User: The target is a DUF4325 domain-containing protein from Methanosarcina.

Target sequence: MGILTEERVKINVFETVGENCCVAACDGQKVYDIITAALCEDKKIEVSFADVNELTPAFLNSAIGQLYGCFPAEQIESSLLFTDISEEDEIILKRVIERAKTYFEHAYLCRKALKDVLGGEEDA

Starting binder: SLSPRAVRVIRRLLDALADADYGALARAYYDEIKRLFDEGKLTKASFAELLLRYMKAMKEGYEAEFN

Modelled complex:
């Protein structure tokens, strides 16, 4: 069985935000919206940070961290490729991702435990 | 009812979650209240209340990190 969906969406962060300083959460949301649309279609996504001079944890959490609340980590990590990112910014991105995974995984675990205690329904 | 030791552990974990990194501490807190519930030492209501308090503290700490 080969790959059924091979279309690749390339997101240029600078072009999406319209400037070279990516610091605001609202600008991160613009990137998030494009990524979620592509993930819903089972597409692969390349996110390029070419020409971006400044990235913040707030921007990266809004653009990337939030994905872990809506999609399985396996899908995100198999579908997203980050390119043209500096070593310093990659460290920030990895920390943002690690914190988001921990938060959403535990939030899911807690919601499942509450559902089991209060409702008794089978796991989804 | 909870033993005094269990109450003390849970209170310390909740206080730490309000002010600290959520990684390992979050796992320890959840594991402890789950263990107590599975051992029959928490009612369903107490377990749900502790989980709701934990979820609130976890969300607030996560949001505070990125403000």
């Amino acid at each position: 069985m080969g790959i059924l969906t091979e279309e690749r969406v390339k997101i240029n962060v600078f072009e999406t935000v319209g400037e070279n300083c990516c610091v605001a959460a609202c600008d991160g949301q613009k990137v998030y919206d494009i990524i979620t649309a592509a993930l819903c279609e089972d597409k692969k996504i390349e996110v390029s940070f070419a020409d971006v001079n400044e990235l913040t944890p707030a921007f990266l959490n809004s653009a990337i961290g939030q994905l872990y609340g809506c999609f399985p980590a396996e899908q995100i990590e198999s579908s997203l490729l980050f390119t043209d990112i500096s070593e310093e910014d990659e460290i920030i991105l990895k920390r943002v991702i690690e914190r988001a995974k921990t938060y959403f995984e535990h939030a899911y675990l807690c919601r499942k435990a509450l559902k089991d205690v209060l409702g008794g329904e089978e796991d989804a | 009812s909870l033993s005094p030791r269990a109450v003390r552990v849970i209170r310390r974990l909740l206080d730490a979650l309000a002010d600290a990194d959520y990684g390992a501490l979050a796992r320890a807190y959840y594991d402890e209240i789950k263990r107590l519930f599975d051992e029959g030492k928490l009612t369903k209501a107490s377990f749900a209340e502790l989980l709701l308090r934990y979820m609130k503290a976890m969300k607030e700490g996560y949001e505070a990190e990125f403000n």

All structures and changes in binding here are predictions, not measurements.

I'd welcome your opinion on whether D21M, F47L and E65A push the binder's affinity up or down.

Advisor: Up, by prediction, making this the running best. The start has no reliable pose; now binder L47 rests on target V117 and A65 on target R99, while M21 makes no consistent contact. No mutation can be credited alone.

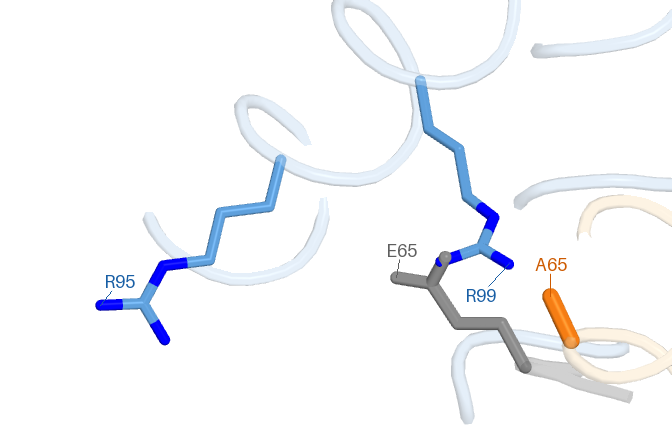
E65A near target R95 and R99, with the old side chain gray, the new one orange and target residues blue. Here and below, any dashes link polar atoms that lie close in one sampled model; the text counts only contacts that most of the models share.

User: Estimate whether S3T improves, impairs, or maintains binding.

Advisor: Likely maintains, so it is not kept. Binder S3 only grazes target E121 and E122, and threonine has no lasting contact, suggesting little depends on this spot.

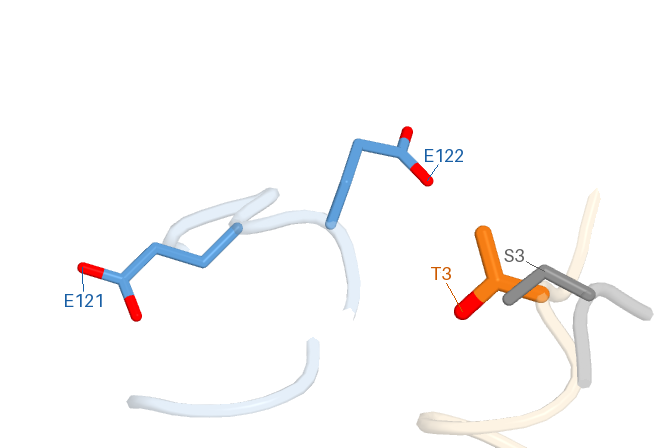
S3T near target E121 and E122.

User: Rate A16K, Y22W and F66L: helps, hurts, or neutral?

Advisor: Neutral in the predictions, and not kept. Binder K16 leans more on target L109, W22 loosens against target T102, and L66 reaches target P57 as well as N61. Gains and losses may cancel.

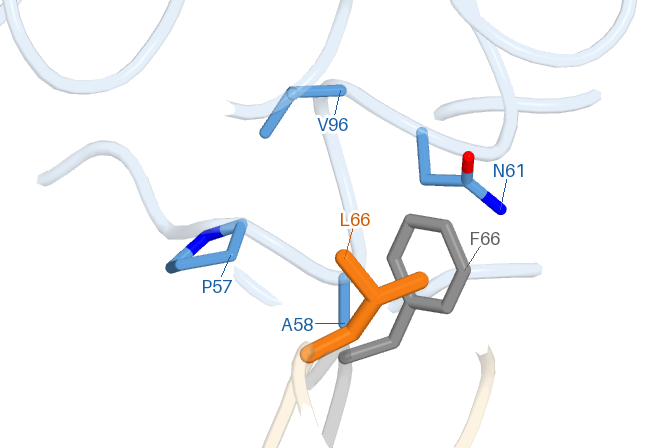
F66L near target P57, A58, N61 and V96, with the old binder overlaid on the new pose.

User: State whether Y22T is favourable or unfavourable for binding.

Advisor: Favourable, by a large predicted margin, giving a new running best. Threonine merely brushes target T102, where tyrosine packed. However, binder L13 and L17 now meet target L109 and H106, and binder R12 no longer sits near the like-charged target K112. The gain may come from the first helix settling differently.

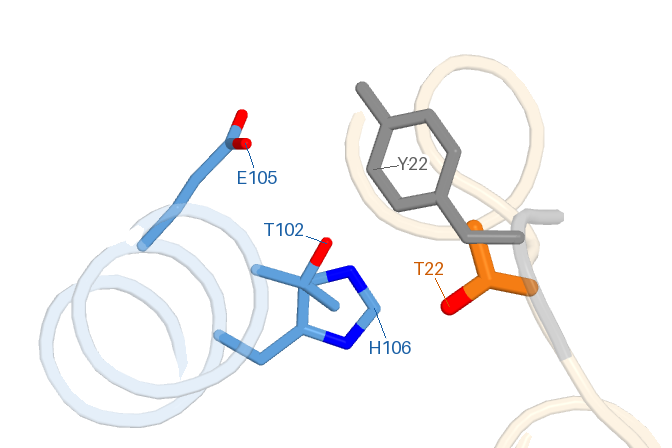
Y22T near target T102, E105 and H106.

User: Do R5F, V9E and Y62F push affinity up or down?

Advisor: Down, the predictions say. Binder F5 gains packing on target D116, but E9 loses valine's hold on target A113 and D116. F62 keeps its ring contacts yet lacks the hydroxyl that hydrogen-bonds to target N61. Either loss could matter.

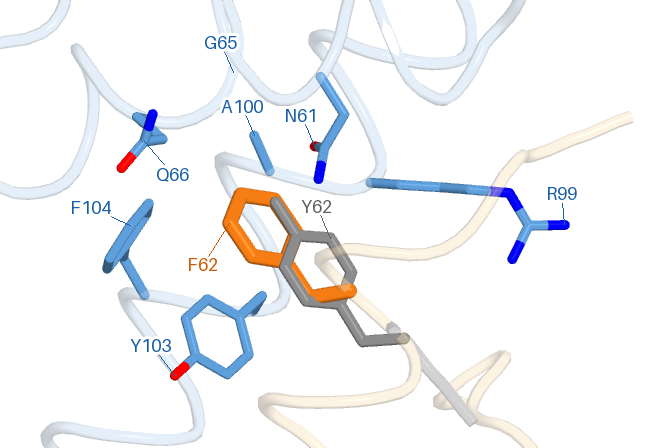
Y62F near target N61, G65, Q66, R99, A100, Y103 and F104.

User: Estimate the effect of T22Y, K59R and Y62N on binding.

Advisor: Likely impairs it greatly; no dependable pose remains. In the running best, binder K59 lies on target Y103, and Y62 on target N61, A100 and Y103. Asparagine is probably too small to replace that ring, though the other mutations may contribute.

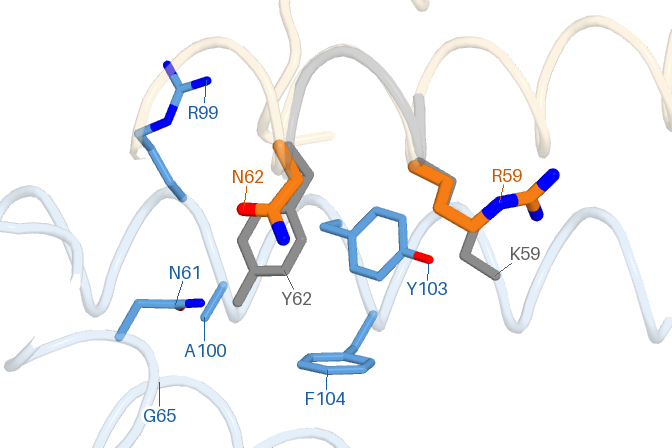
Y62N and K59R overlaid on the earlier pose, near target N61, G65, R99, A100, Y103 and F104.

User: Rate A16V, L17F and F66Y: helps, hurts, or neutral?

Advisor: Hurts, as modelled. Binder V16 and F17 keep their target partners, L109 and H106, but Y66 loses target V96, and binder A20 leaves target H106. The added bulk or hydroxyl may fit poorly.

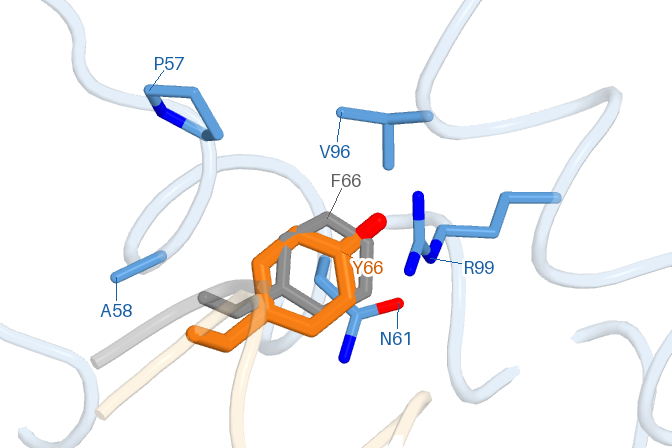
F66Y near target P57, A58, N61, V96 and R99.

User: Are R5K, L13M and M55D favourable or unfavourable?

Advisor: Unfavourable, by prediction. Binder M55 lies against target C110 and R111, whereas the short, charged aspartate only skims target A107, plausibly leaving a gap. Binder M13 also loses target L109, and K5 finds no stable partner.

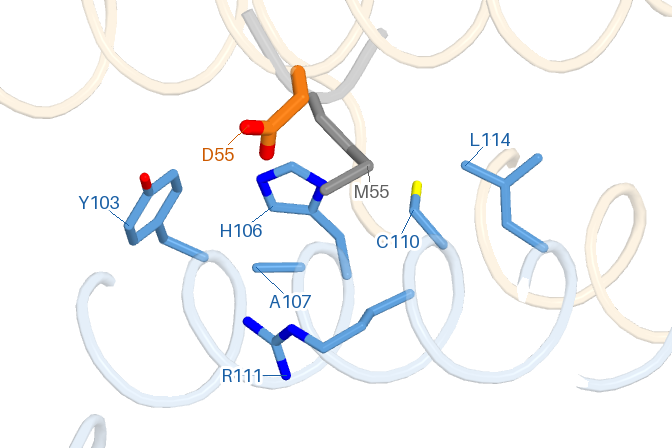
M55D near target Y103, H106, A107, C110, R111 and L114.

User: What's your opinion on A6N: affinity up or down?

Advisor: Down, according to the model. Binder A6 has no regular target contact, and asparagine just grazes target D116 and V117. These contacts don't explain the drop.

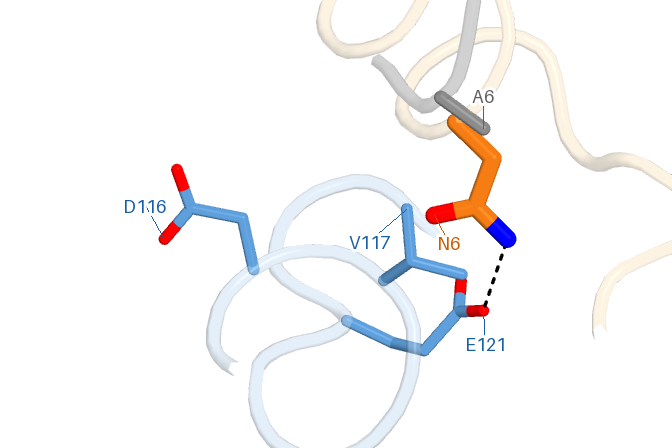
A6N near target D116, V117 and E121.

User: Estimate whether A26S, L47I and Y62F improve, impair, or maintain binding.

Advisor: They likely impair it severely. Binder S26 and I47 keep their predecessors' contacts, but F62 again forfeits the hydrogen bond to target N61, and binder L17 slips off target H106. Both designs with Y62F fare worse, which implicates the hydroxyl without isolating it.

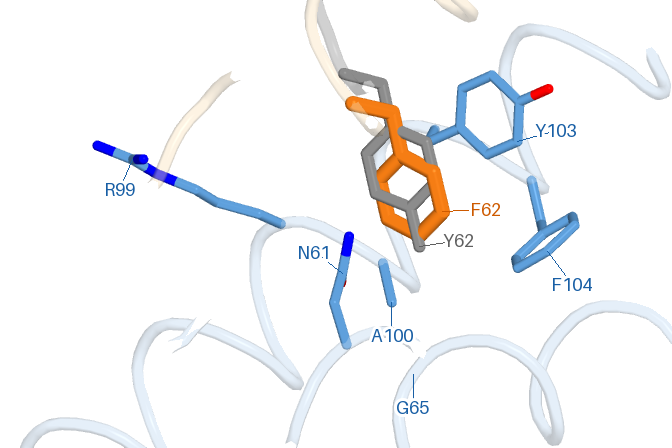
Y62F near target N61, G65, R99, A100, Y103 and F104.

User: Rate A48V, M55F and A65G.

Advisor: They are predicted to hurt badly. Binder V48 adds target L114, but F55 trades target C110 for A107; a rigid ring may fit less well than flexible methionine. G65 still skims target P57 and R99, though glycine may loosen the binder's helix.

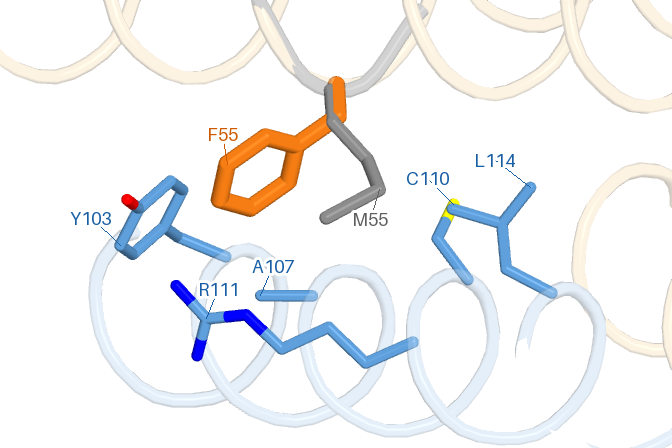
M55F near target Y103, A107, C110, R111 and L114.

User: State whether L13Q, A48D and M58N are favourable or unfavourable.

Advisor: Strongly unfavourable in the predictions, with no trustworthy pose. Binder L13 normally covers target L109 and A113, A48 meets target L118, and M58 lies on target Y103 and H106. Making all of them polar probably spoils a largely hydrophobic face.

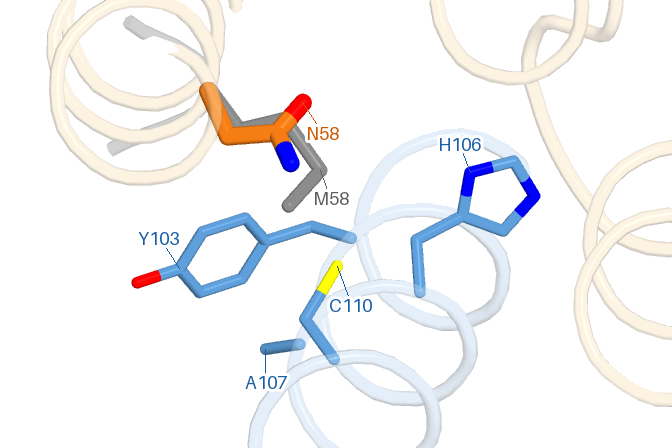
M58N overlaid on the earlier pose, near target Y103, H106, A107 and C110.

User: Does K44A push affinity up or down?

Advisor: Down, as computed. Binder K44 packs against target V117, which alanine hardly reaches, so lysine's long carbon chain seems useful. Binder R5 gains a salt bridge to target D116, but binder L13 loses target A113.

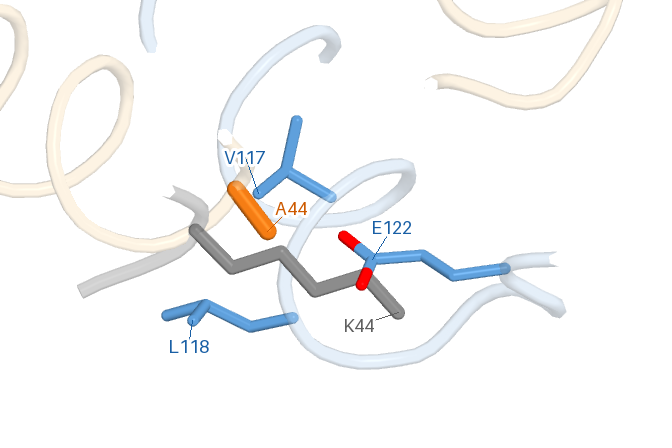
K44A near target V117, L118 and E122.

User: Estimate what T22Y, L25E and A65E do to binding.

Advisor: They likely improve it, and this becomes the running best. Binder E65 forms a salt bridge with target R99, where alanine scarcely touched. Y22 now packs on target Y103 and H106 and hydrogen-bonds to H106, unlike its earlier placement on T102. Position 25 has no persistent contact either way. Restoring Y22 and E65 alongside E25 suggests that their value depends on context.

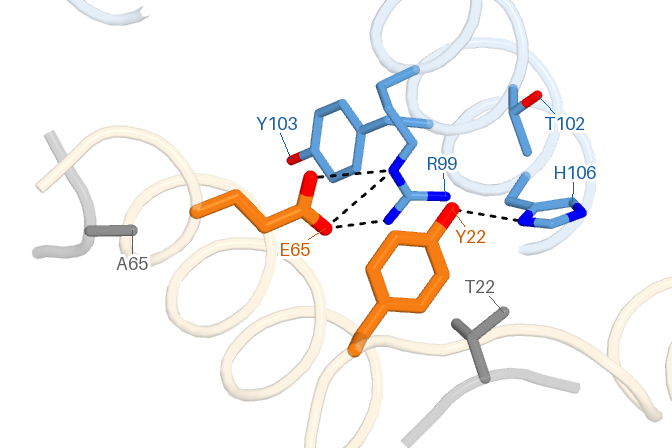
T22Y and A65E near target R99, T102, Y103 and H106, with the old binder overlaid on the new pose.

User: Rate Y22W: helps, hurts, or neutral?

Advisor: Neutral by prediction, so tyrosine stays. Tryptophan keeps the packing on target Y103 and the hydrogen bond to target H106, while shifting toward target R99 and T102. Either ring seems to serve.

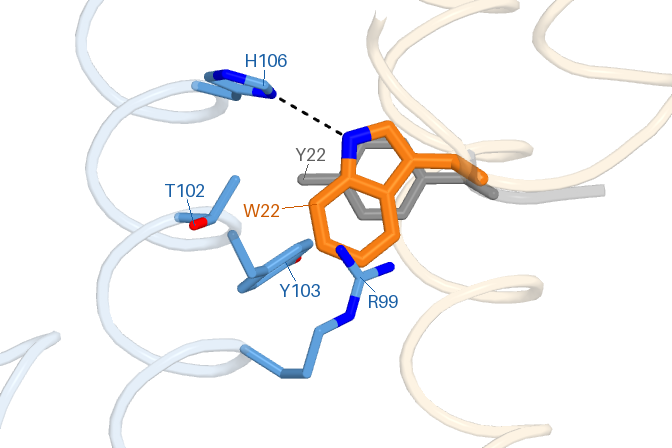
Y22W near target R99, T102, Y103 and H106.

User: Is L17Y favourable or unfavourable?

Advisor: Very unfavourable, the model suggests. Tyrosine still meets target H106, but binder R5 loses its hydrogen bond to the target's D116 backbone, and binder A6 leaves target V117. The larger ring may displace the first helix, consistent with the decline in the design carrying L17F.

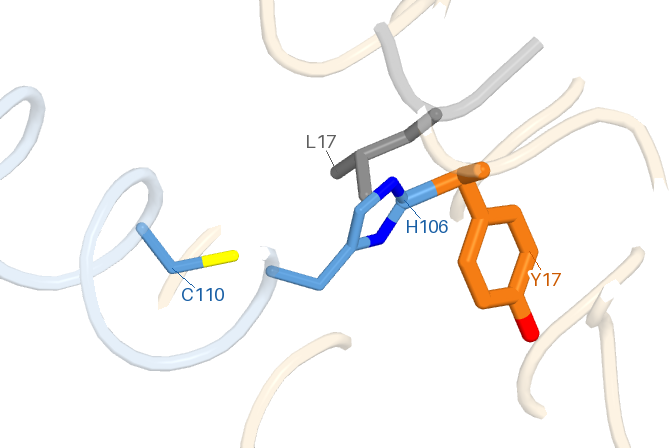
L17Y near target H106 and C110.

User: Do R5K, A6N and F37L move affinity up or down?

Advisor: Neither direction, it seems from the predictions, so they are not kept. Binder K5 drops arginine's hydrogen bond to target D116, N6 rests on target V117 as alanine does, and position 37 stays without a firm contact. That hydrogen bond looks dispensable.

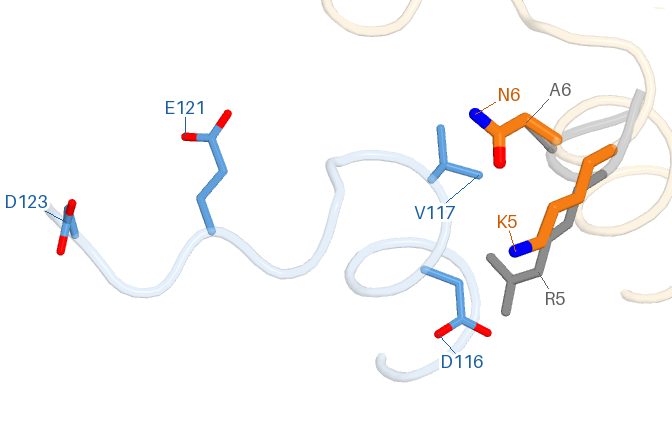
A6N and R5K near target D116, V117, E121 and D123.

User: Estimate whether K44N, M58Q and E65A improve, impair, or maintain binding.

Advisor: They likely impair it. Binder N44 retains target L118, but Q58 loses target H106 and A107, and A65 gives up the salt bridge to target R99. Binder Y22 also loses its hydrogen bond to target H106. The blame can't be apportioned.

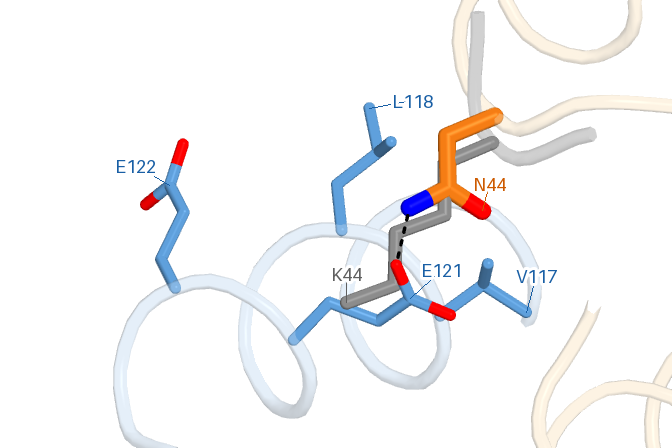
K44N near target V117, L118, E121 and E122.

User: Which design is best overall, and what does this target want?

Advisor: The best is the one made by T22Y, L25E and A65E, predicted to bind far better than the start, with a confident interface. Its net mutations are D21M, L25E and F47L.

Final binder: SLSPRAVRVIRRLLDALADAMYGAEARAYYDEIKRLFDEGKLTKASLAELLLRYMKAMKEGYEAEFN

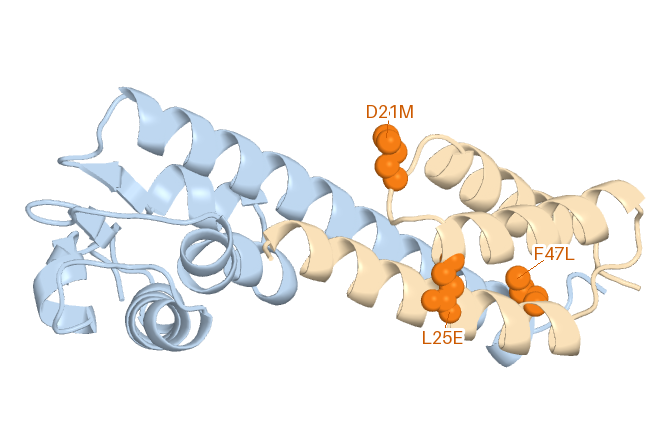
The final complex, with the target pale blue, the binder pale orange and side chains differing from the start as orange spheres.

The predictions favor a mostly hydrophobic face along the target's helical stretch from Y103 to L118. The binder's first helix supplies aliphatic V9, I10, L13 and L17. Its third supplies L47, L51, L52 and Y54, flexible methionines at 55 and 58, and a long side chain at 44. Binder F66 covers target P57, A58, N61 and V96.

They also favor a few polar partners: binder Y62 packing on target Y103 and hydrogen-bonding to N61, binder E65 pairing with target R99, and, in the final context, tyrosine or tryptophan at 22 hydrogen-bonding to target H106.

The clearest things to avoid are tyrosine at binder position 17 and alanine at 44. With less certainty, since they come in combinations, the predictions also disfavor replacing Y62, a ring at 55, and polar or charged substitutions at 9, 13, 48, 55 and 58.